Q: The target is an EscE/YscE/SsaE family type III secretion needle protein co-chaperone from Pseudomonas.

Target sequence: MTRITHLEDILHADMQGVMRDQLLGQLTHTQQRLSEQLRLPQSPESFRALGQCLEACISAKGTIGVLWQRYHFSAAAEVRFQRGL

Starting minibinder: MASKEEIEKEAAERVEDIIKGLKELLDNLGTISPKGMKAMAERFKEDAKKINELLEELEEEEEEEEEQ

How does this 68-residue design sit on the target?

A: It lays two helices against the target's helices. On the first, binder V15, I18, I19, L22 and L26 cover a largely nonpolar strip that includes target L7, L27, T30, C53, C57, A60 and I64. On the second, binder M37, A41 and F44 cover target A49, L50, Q52 and C53. Binder E8 and E62 both form salt bridges with target R70. All structures and binding outcomes here are computed, not measured.

Q: Binder L22 rests on target T30, C53 and C57, L29 on target Q37, and M37 on target A49 and L50, while E5 grazes target E8. What affinity change is expected for E5A/L22F/L29E/M37S?

A: A decrease, so the start is kept. F22 adds contact with target L34 and S37 keeps methionine's partners, but E29 loses target Q37, and binder L26 loses its backbone hydrogen bond to target R33. The ring may displace its neighbours, though no single mutation can be blamed.

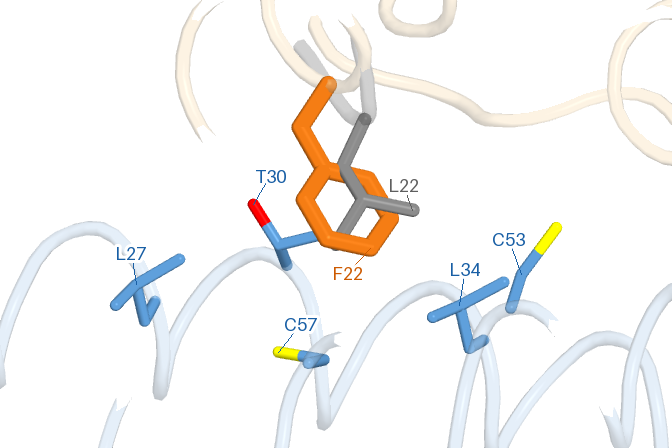
L22F beside target L27, T30, L34, C53 and C57, with the old side chain gray, the new one orange and target residues blue. Dashes in these pictures mark polar contacts in a single prediction; the description keeps to bonds found in a majority of the models.

Q: Binder E8 touches target L67, R70 and Y71, and V15 target L7, A60, T63 and I64. F44 meets target C53, and L55 skims target T63 and V66. Claim: E8I/V15F/F44L/L55V binds better than the start. Agree or disagree?

A: Disagree; it is predicted to bind worse. I8 cannot form the salt bridge, and L44 only brushes target C53. F15 trades target T63 for L27, and V55 rests on target V66. The lost charge pair plausibly contributes.

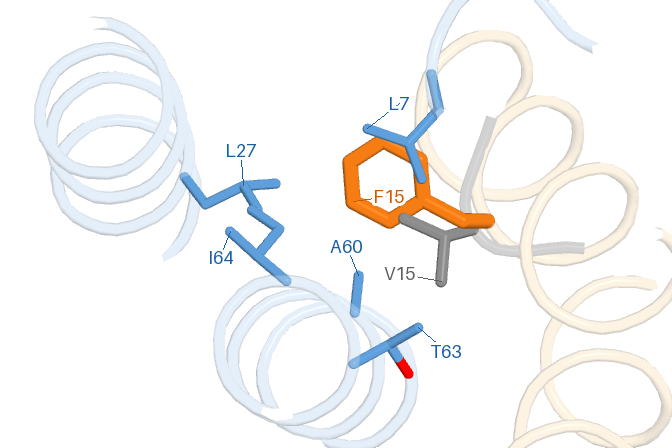
V15F among target L7, L27, A60, T63 and I64.

Q: Binder K9 lies against target E8, and L58 against target R70. Is K9G/L58I a better binder than the start?

A: No, they are predicted to be on par, and the start stays. G9 hardly reaches target E8, while I58 still meets target R70. The lysine's packing seems dispensable here.

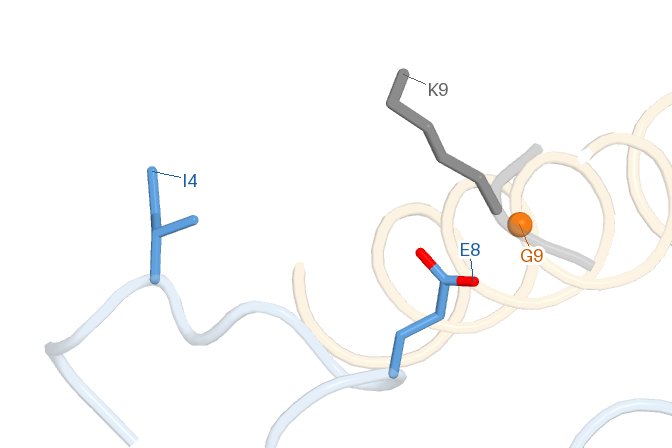
K9G near target I4 and E8.

Q: Binder P34 grazes target E45, and binder K45 sits near target R48. How would P34L/K45S change the interaction?

A: It is predicted to strengthen it, making this the best design so far, so both mutations carry forward. Binder L34 lies against target E45 and S46, and S45 lightly touches target Q52. Added packing, relief of repulsion between positive charges, or both could explain the gain.

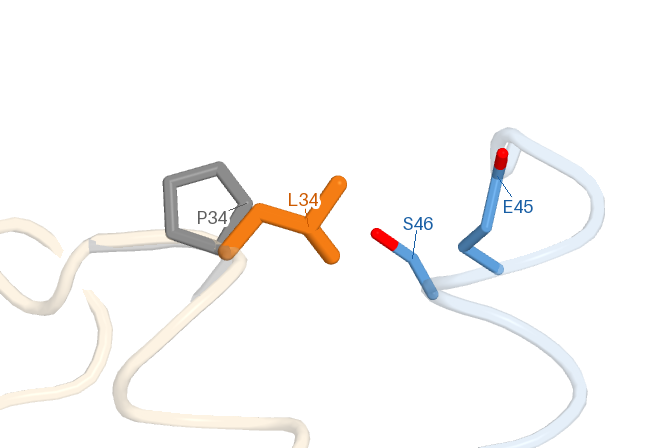
P34L beside target E45 and S46.

Q: Binder E8 pairs with target R70, and A41 sits against target A49 and Q52. After E8R/A41V, does the binder attach better?

A: No, it is modelled to attach far less well. V41 keeps alanine's partners. R8 touches target L67, R70 and Y71, but puts a positive charge where a salt bridge was, probably a costly exchange.

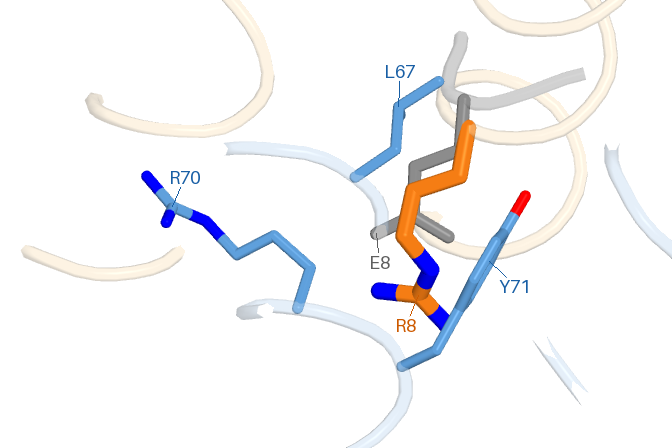
E8R with target L67, R70 and Y71.

Q: Binder K9 touches target E8, E16 touches target L7, and L58 and E62 both engage target R70. What happens to binding with K9M/E16R/L58Y/E62D?

A: It is predicted to fall sharply. Y58 meets target V66 and R70, and D62 keeps its salt bridge, but binder E8 loses its own. M9 and R16 only skim the target's N-terminal stretch. Loosening at both sites may be responsible.

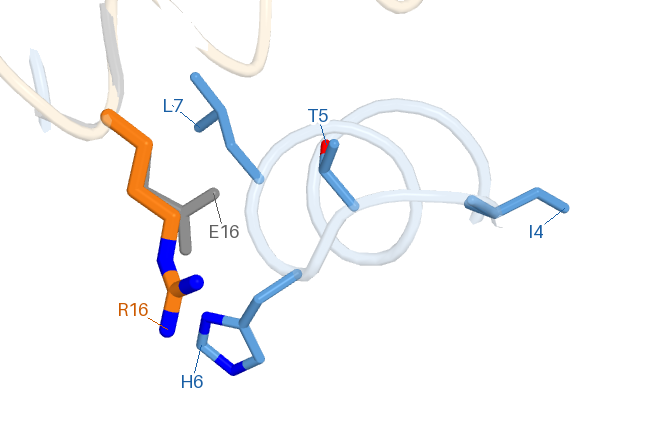
E16R near target I4, T5, H6 and L7.

Q: With binder K9 on target E8 and A41 on target A49 and Q52, what affinity change is expected for K9A/A41G?

A: A decrease. Both new residues make only glancing contact. Since losing the lysine is tolerated in K9G/L58I, G41 is the likelier cause: glycine removes a packing methyl group and tends to destabilize helices.

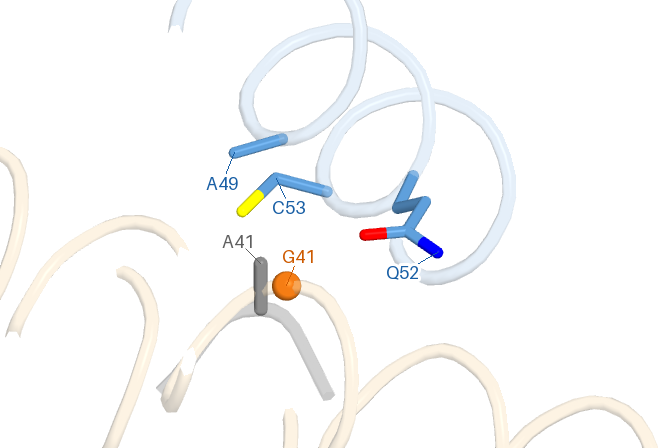
A41G beside target A49, Q52 and C53.

Q: Binder K4 sits near the like-charged target R70, and L22 against target T30, C53 and C57. Claim: K4F/L22Y beats the best design so far. Agree or disagree?

A: Disagree; predicted binding is far worse. F4 grazes target R70. Y22 hydrogen-bonds to the backbone of target C53 and C57, but binder I18, I19 and L26 each lose an interaction, suggesting that tyrosine is too bulky here.

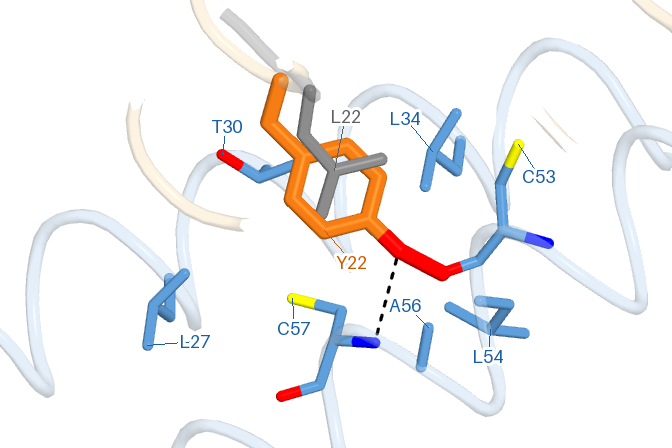
L22Y among target residues including T30, C53 and C57.

Q: Binder V15 and E16 share target L7, L26 meets target T30, R33 and L34, and L55 skims target T63 and V66. Is V15F/E16L/L26Y/L55N a better binder than the best design so far?

A: No, it is predicted to be much poorer. The binder cannot be placed reliably on the target, so contacts offer no explanation. Crowding by two new rings is only a guess.

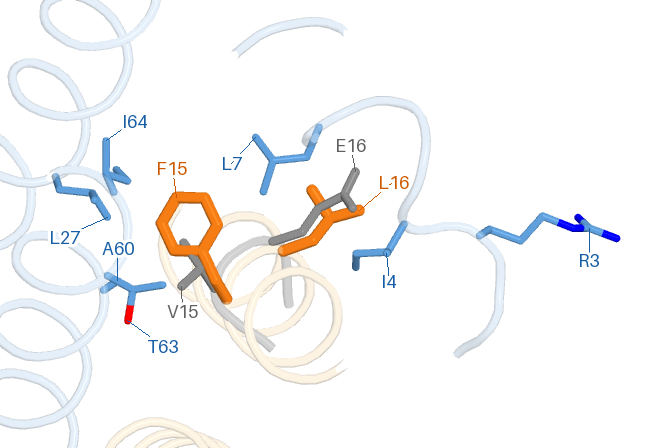
V15F and E16L with target residues including I4, L7, A60 and I64.

Q: Binder E8 bridges to target R70, and L22 covers target T30, C53 and C57. How would E8Y/L22Q change the interaction?

A: It is expected to weaken it greatly. Y8 lies against target L67, R70 and Y71 without the salt bridge. Q22 hydrogen-bonds to the backbone of target C53, but that may not repay burying a polar amide. Either mutation could dominate.

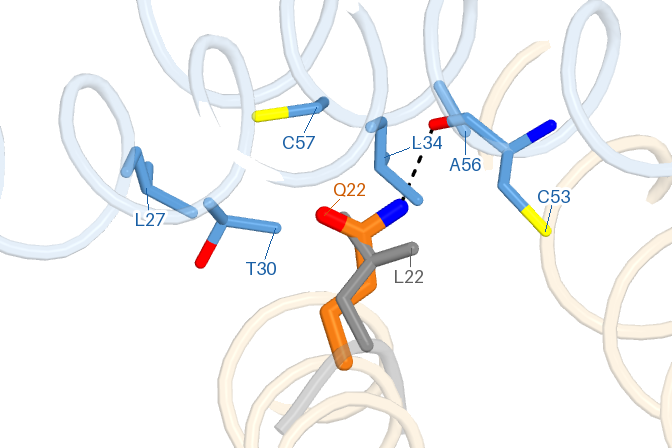
L22Q among target residues including T30, C53 and C57.

Q: Binder L25 brushes target C53, and K38 brushes target E45 and A49. After L25Q/K38R, does the binder attach better?

A: No, less well in the prediction. R38 gains a hydrogen bond to target S46, but Q25 makes no lasting contact, and binder L22 and L26 lose target C53 and R33, respectively. L25 may support the nonpolar patch from its edge.

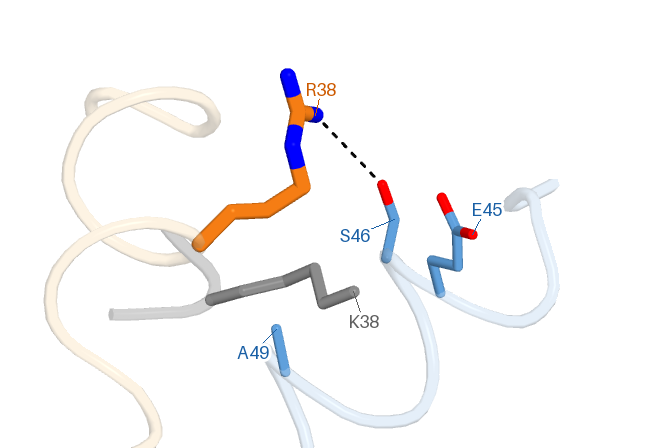
K38R beside target E45, S46 and A49.

Q: Binder E8 pairs with target R70, and M37 rests on target A49 and L50. A11 grazes target L67, and E42 target Q52. What happens to binding with E8T/A11G/M37F/E42F?

A: It is predicted to go down. F37 adds target S46, while G11 and F42 remain marginal. T8 keeps target L67 and Y71 but loses the salt bridge, a likely cost alongside a glycine within the helix.

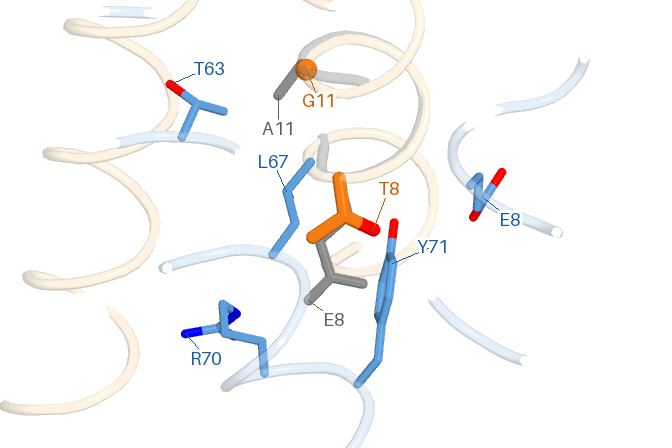
E8T and A11G with target E8, T63, L67, R70 and Y71.

Q: Binder A11 skims target L67, L29 meets target Q37, and L58 and E62 engage target R70. What affinity change is expected for A11V/L29I/L58V/E62D?

A: An increase, so these mutations join the best design so far. V11 now sits against target L67, while I29, V58 and D62 preserve the old interactions. Binder K9 gains a salt bridge with target E8. That and valine's larger nonpolar surface may help, though no mutation is tested alone.

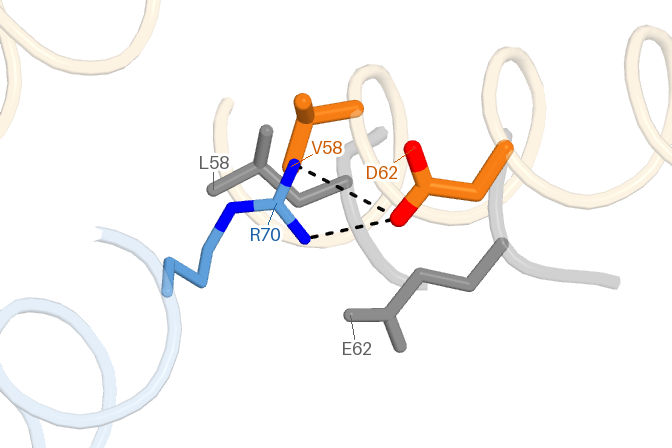
E62D and L58V beside target R70.

Q: Binder K35 and E63 have no consistent target contact. Claim: K35E/E63A improves on this new design. Agree or disagree?

A: Disagree; predicted binding is about equal, and neither is kept. E35 and A63 also stay clear of the target, which probably explains it.

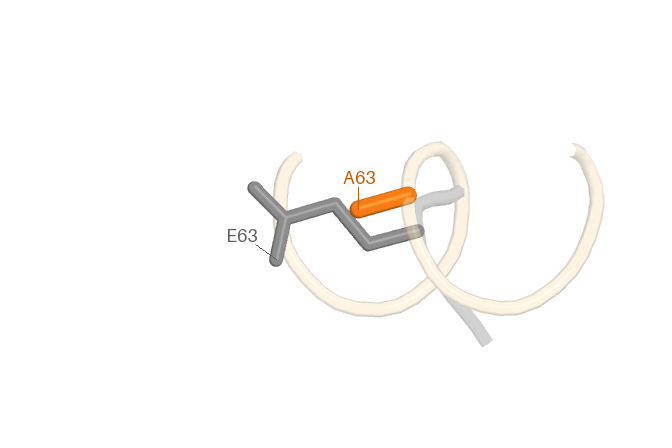
E63A, with no target residue near enough to draw.

Q: Binder E13, R14 and D17 lie off the interface, while F44 rests on target C53. Is E13A/R14H/D17Q/F44I a better binder than the best design so far?

A: No, they are computed to be on par, so nothing carries over. A13, H14 and Q17 remain uninvolved, and I44 just brushes target C53 and A56. The ring appears not to be essential.

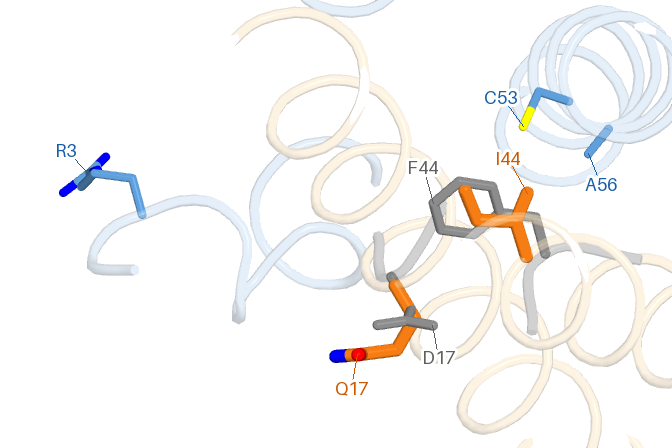
F44I and D17Q with target R3, C53 and A56.

Q: Binder I18 covers target A56 and A60, and D62 pairs with target R70. How would I18T/D62S change the interaction?

A: It is predicted to weaken it. T18 hardly reaches target A56, S62 loses the salt bridge, and binder V15 slips off target L7 and I64. Lost packing and lost charge pairing may both matter.

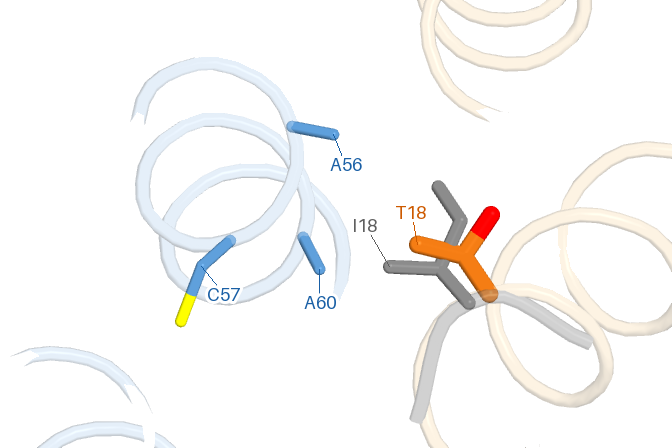
I18T beside target A56, C57 and A60.

Q: Which design is best overall?

A: The one carrying A11V/L29I/P34L/K45S/L58V/E62D. It is predicted to bind far better than the start, with a confidently modelled interface.

Final sequence: MASKEEIEKEVAERVEDIIKGLKELLDNIGTISLKGMKAMAERFSEDAKKINELLEEVEEEDEEEEEQ

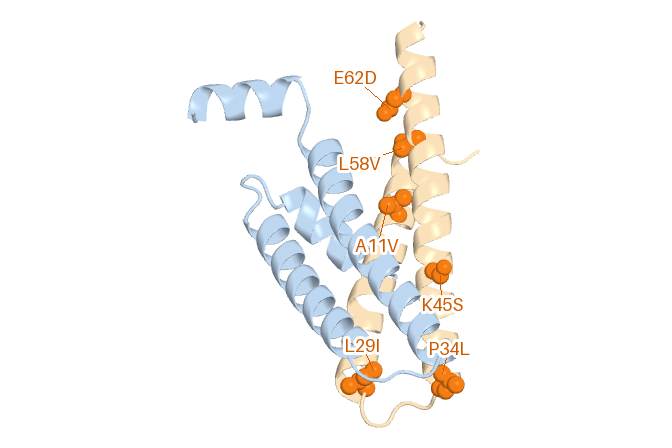
The whole final complex, with the target pale blue, the binder pale orange and side chains that differ from the start as orange spheres.

Q: What does this target want from a binder?

A: The predictions favor an aliphatic core of binder V15, I18, I19, L22 and L26, backed by L25, M37 and A41. They favor acidic residues at binder positions 8 and 62 around target R70, with either glutamate or aspartate at 62. At the binder's edges, they favor nonpolar V11 and L34 and a neutral residue at 45, though these gains come from combined mutations.

They disfavor designs that remove the acid at binder position 8, put rings at 15 or 22, put polar residues at 18, 22 or 25, or place glycine at 41. In these models, a new hydrogen bond does not make up for disturbed nonpolar packing.